The target is a cytosolic fatty-acid binding proteins domain-containing protein from Elasmobranchii.

Target sequence: MAFNGKYELESQENFEPLMKALGLSDNIIEKYKDLSNVIELTQNGNSFQATYNYGSKAITNDFTIGQESEFLSFTGHRVKALAKLEGENKLVITMDGLTATMDLSGDKIIETMSNGEITAKKIWKRI

Starting nanobody, numbered sequentially along the chain: QVQLVEYGGGSVQAGGYLRLSCVASGSEDSPYGMGWYRQAPGKERELVASIVWLDITDYADSVKGRFTISRDNAKNTVYLQMNSLKPEDTAVYYCAALVNKGKVYLYWGQGTQVTVSS

Every structure and binding outcome here comes from a prediction, and none from a measurement.

## Design 1: G33L

G33, in the binder's CDR1, has no lasting contact with the target. Honestly, the G33L mutant looks like an improvement in predicted binding, and it becomes the working design. The leucine grazes target G23, L24 and I28, while binder L54 loses contact with target Y32. The new side chain may fill a gap beside this nonpolar patch, or steady a loop that glycine leaves flexible.

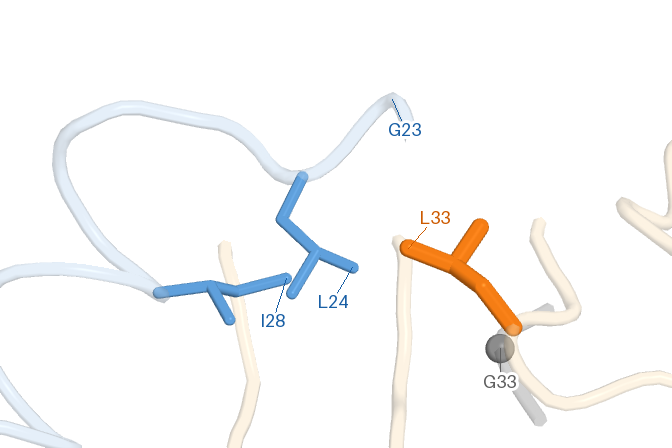
G33L beside target G23, L24 and I28, with the old side chain gray, the new one orange and the target's residues blue. Throughout, dashed lines are the polar contacts of just the one model drawn; the text counts only contacts that most of the models share.

## Design 2: G102A

G102, in CDR3, lightly brushes target D96 and G97. Predicted binding strength for the G102A variant seems level with the working design, so glycine stays. The alanine makes no steady contact, and its methyl group apparently finds nothing to rest against.

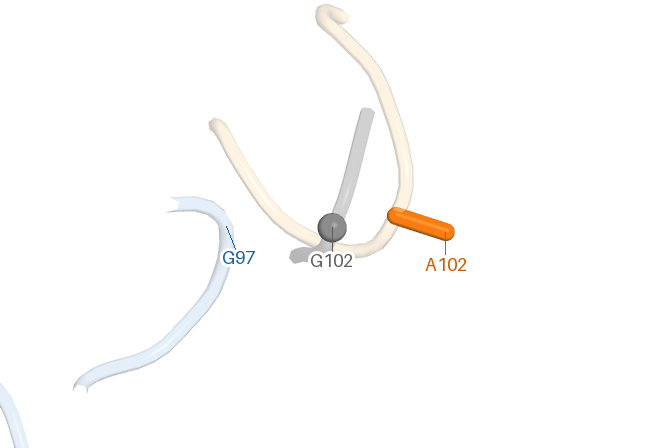
G102A shown with target G97.

## Design 3: D58H

D58, in CDR2, hydrogen-bonds to target S25 and N27 and lies against N27 and I28. The D58H variant is predicted to lose a great deal of affinity and is dropped. Histidine keeps the N27 and I28 contacts but loses the bond to S25, and new contacts at binder W53 and L54 do not compensate. A compact carboxylate probably reaches both the serine and the asparagine in a way that the bulkier ring cannot.

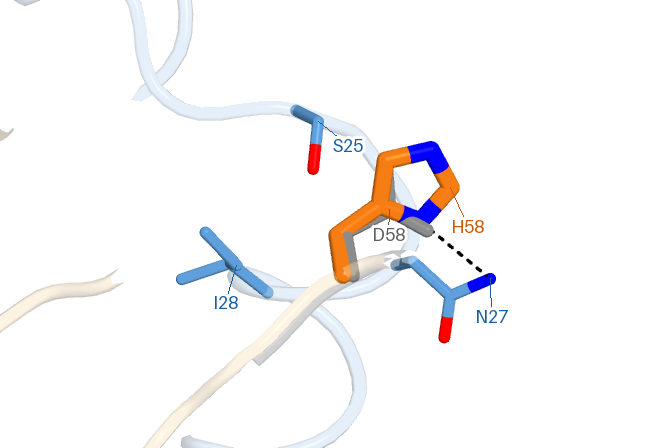
D58H with target S25, N27 and I28.

## Design 4: V52Y

V52, in CDR2, sits against target I28, Y32 and T75. Modelled binding with V52Y holds, and valine stays. The tyrosine meets target L24 and I28 and hydrogen-bonds to the backbone of F74, which binder W53 now also engages. However, it gives up target Y32 and T75, and binder Y32 leaves target H77, so gains and losses may cancel.

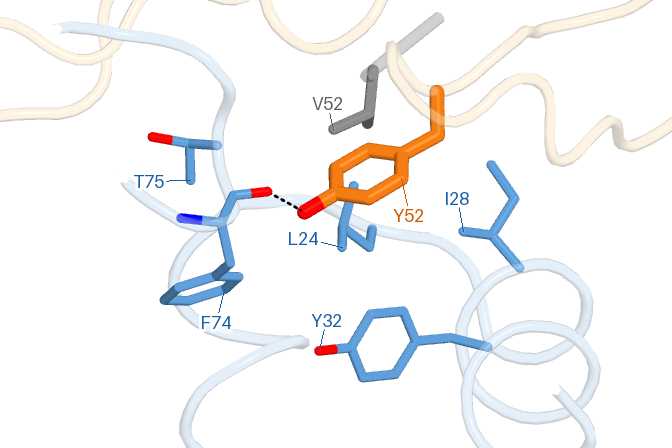
V52Y among target L24, I28, Y32, F74 and T75.

## Design 5: L98R

Binder L98, in CDR3, rests on target G23. In the prediction, the L98R mutant looks like a wash and is not kept. Arginine rests on the same glycine, with a few contacts gained and lost elsewhere. Its long aliphatic stem can probably stand in for leucine, while its charge finds no partner.

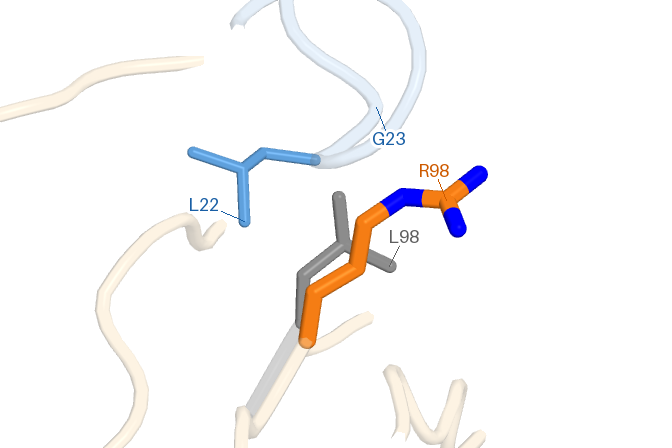
Binder L98R beside target L22 and G23.

## Design 6: Y32L

Binder Y32, in CDR1, hydrogen-bonds to the backbone of target L22 and nestles among L22, L24, T75 and H77. Computed binding strength for the Y32L variant seems far lower than for the working design, so tyrosine stays. Leucine still touches target L22, L24 and T75, but the hydrogen bond and the H77 contact are gone. Nonpolar bulk alone appears insufficient at a site that uses both the ring's reach and its hydroxyl.

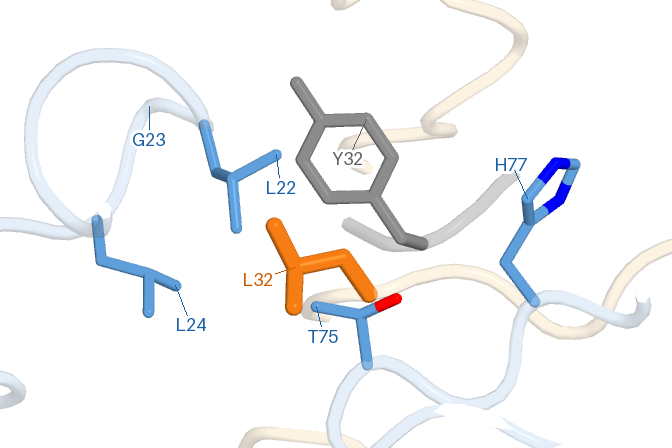
Binder Y32L with target L22, G23, L24, T75 and H77.

## Design 7: N100T

N100, in CDR3, only skims target L22, D96, G97 and L98. The N100T variant is expected to keep the affinity of the working design and is not adopted. Threonine makes faint contact with target H77 and D96, and the backbone of binder G102 gains a hydrogen bond to D96. One loosely engaged polar side chain seems to have replaced another.

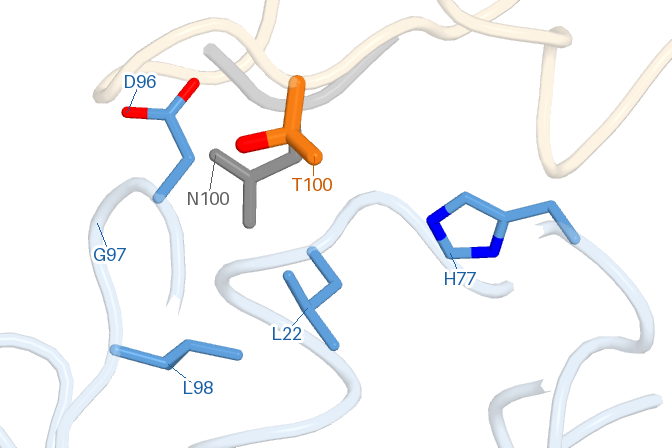
N100T with target L22, H77, D96, G97 and L98.

## Design 8: T57V

T57, in CDR2, hydrogen-bonds through its backbone to target K31. Predicted binding with T57V holds, leaving the working design unchanged. Valine keeps that bond, and binder W53 gains one to the backbone of target F74. Because the main chain makes the contact at position 57, the threonine hydroxyl is probably dispensable.

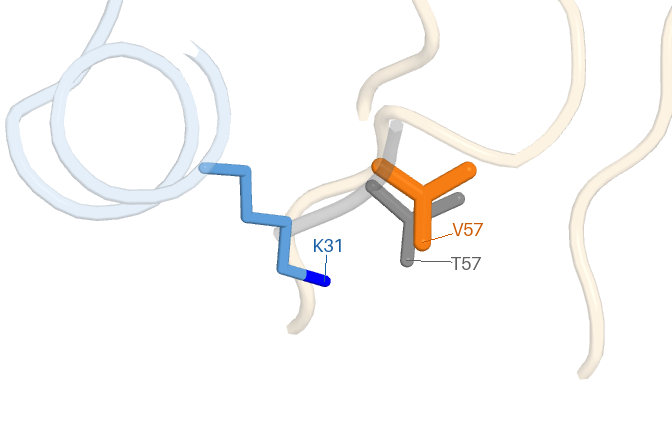
T57V beside target K31.

## Design 9: W53Y

W53, in CDR2, lies across target I59, L72, T75 and G76. Honestly, the W53Y mutant looks like a wash in the model, and it is set aside. Tyrosine keeps target I59 and G76, loses L72 and forms a main-chain hydrogen bond with the backbone of T75. This suggests that the full tryptophan ring system is not needed.

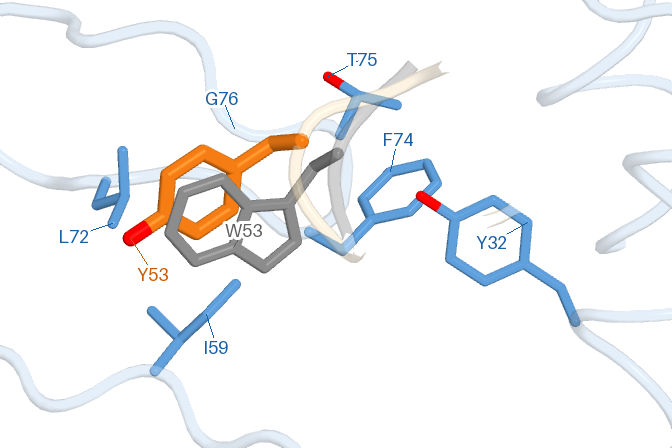
W53Y with target Y32, I59, L72, F74, T75 and G76.

## Design 10: N100L

Binder N100 is still in only glancing contact with target L22, D96, G97 and L98. Predicted binding strength for the N100L variant seems higher, and the mutation joins G33L in the working design. Leucine settles against target L22, G97 and L98. Backbone hydrogen bonds also appear from binder W53 to target T75 and from binder G102 to target D96, while binder V52 leaves target I28. Each of those bonds appears in earlier designs without a benefit, so the likelier cause is nonpolar packing against the target's leucines, which neither asparagine nor threonine achieves.

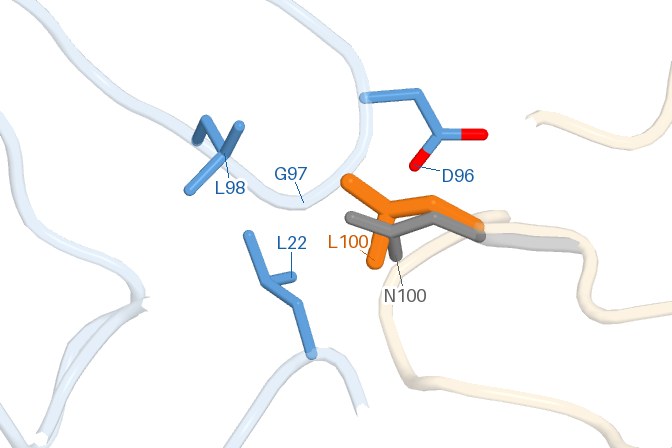
N100L with target L22, D96, G97 and L98.

## Design 11: W53Q

Binder W53 now contacts target I59, L72 and G76 and pairs backbone to backbone with T75. The W53Q variant is predicted to keep the affinity of the working design and is not carried forward. Glutamine retains the backbone bond and lies against target G76 and H77. Binder L54 picks up target I59 and T75, including a backbone bond to the latter, but leaves K57. The neighboring residue may thus make up for the missing ring.

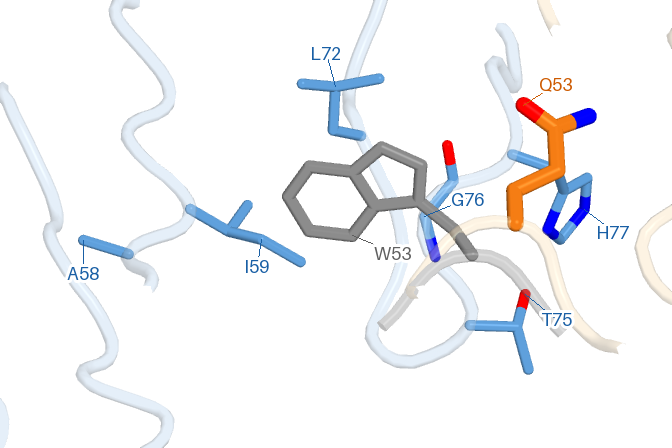
W53Q with target I59, L72, T75, G76 and H77.

## Design 12: W53A

The same tryptophan, against target I59, L72 and G76 and bonded to T75, is cut back to alanine. Computed binding with W53A improves, and the mutation joins G33L/N100L in the working design. Alanine keeps the T75 bond and touches target G76 and H77. Elsewhere, binder E28 forms a salt bridge with target K80, binder L54 reaches target I59, and binder V52 trades target Y32 for I28.

Glutamine makes the same direct contacts without a gain, so these do not explain the result. Perhaps only a very small side chain lets the loop settle comfortably against the target.

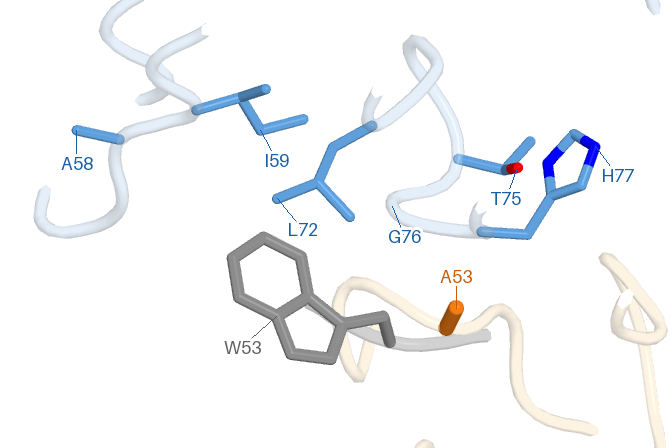
W53A with target I59, L72, T75, G76 and H77.

## Design 13: D29S

D29, in CDR1, has no persistent contact with the target. The D29S mutant looks like a wash in predicted binding, so aspartate stays. Serine brushes target R78 and V79, and binder S30 pairs its backbone with that of R78. Meanwhile binder E28 loses its salt bridge to target K80, and binder V52 leaves target T75. These changes may offset each other, and the salt bridge does not appear essential.

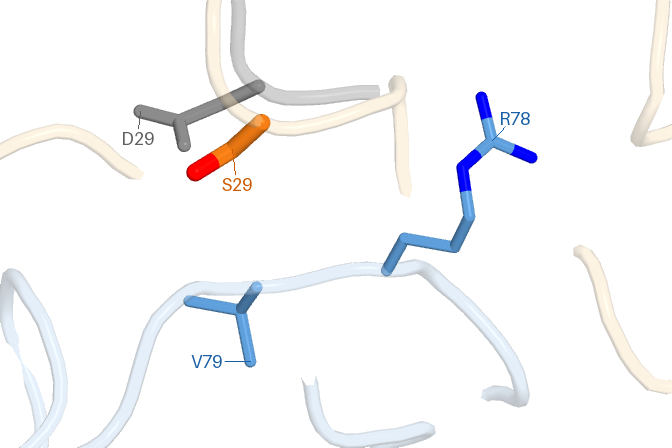
D29S beside target R78 and V79.

## Design 14: K101E

K101, in CDR3, makes marginal contact with target D96. Modelled binding strength for the K101E variant seems level with the working design, which keeps its lysine. Glutamate is just as loosely engaged, and new contacts from binder D29 and S30 to target R78, V79 and K80 bring no net gain. Reversing a charge near an aspartate could be costly, so the tolerance suggests a side chain that mostly faces solvent.

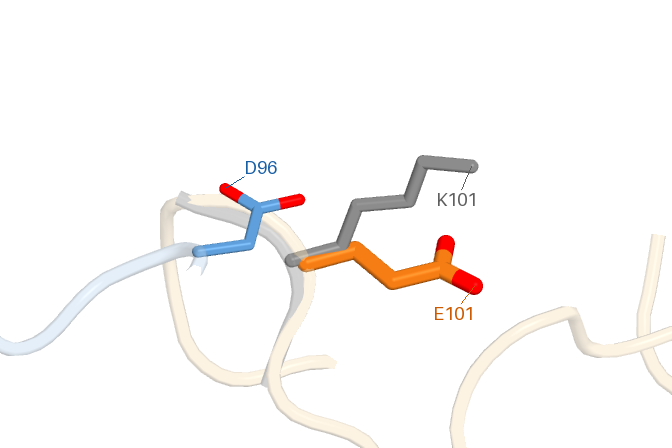
K101E beside target D96.

## Design 15: L33G

Binder L33 grazes target G23, L24 and I28, and this mutation restores the starting glycine. The L33G variant is predicted to lose much of its affinity, so leucine stays. Glycine makes no steady contact, and the effects spread to CDR2: binder V52 leaves target T75, binder L54 loses its backbone bond to T75, and binder A53 trades target H77 for T75. The leucine's light contacts hardly explain so large a loss, which suggests that it also helps hold CDR2 in position.

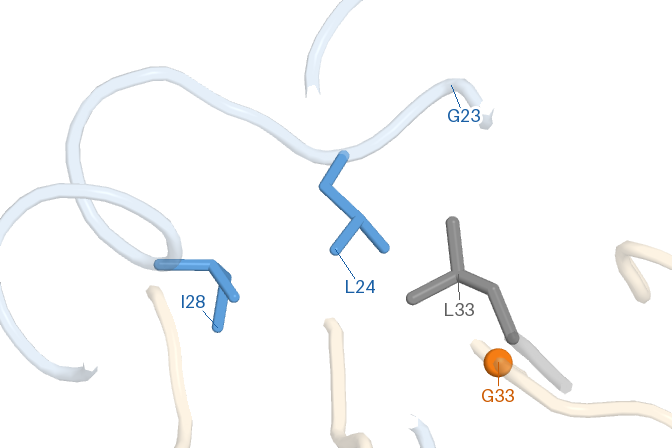
L33G with target G23, L24 and I28.

## What the predictions favor

The best design is G33L/W53A/N100L. It is predicted to bind far better than the starting nanobody, and its interface is modelled with confidence.

Final sequence: QVQLVEYGGGSVQAGGYLRLSCVASGSEDSPYLMGWYRQAPGKERELVASIVALDITDYADSVKGRFTISRDNAKNTVYLQMNSLKPEDTAVYYCAALVLKGKVYLYWGQGTQVTVSS

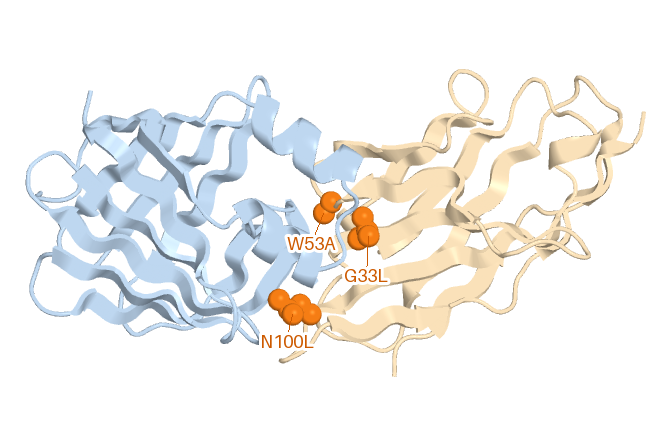
The whole final complex, with the target pale blue, the binder pale orange and the side chains that differ from the start as orange spheres.

The predictions favor keeping binder Y32, whose ring lies among target L22, L24, T75 and H77 and whose hydroxyl reaches the L22 backbone. They also favor binder D58, a short acidic partner for target S25 and N27. Leucine is preferred at binder position 33, beside target G23, L24 and I28, and at position 100, against target L22, G97 and L98. At binder position 53, alanine does better than the larger residues tried, with the CDR2 backbone bonding to target T75.

The mutations tried at binder positions 29, 52, 57, 98, 101 and 102 make little predicted difference, even when they add hydrogen bonds or alter charge. The changes to avoid in the binder are leucine in place of Y32, histidine in place of D58, and glycine at position 33.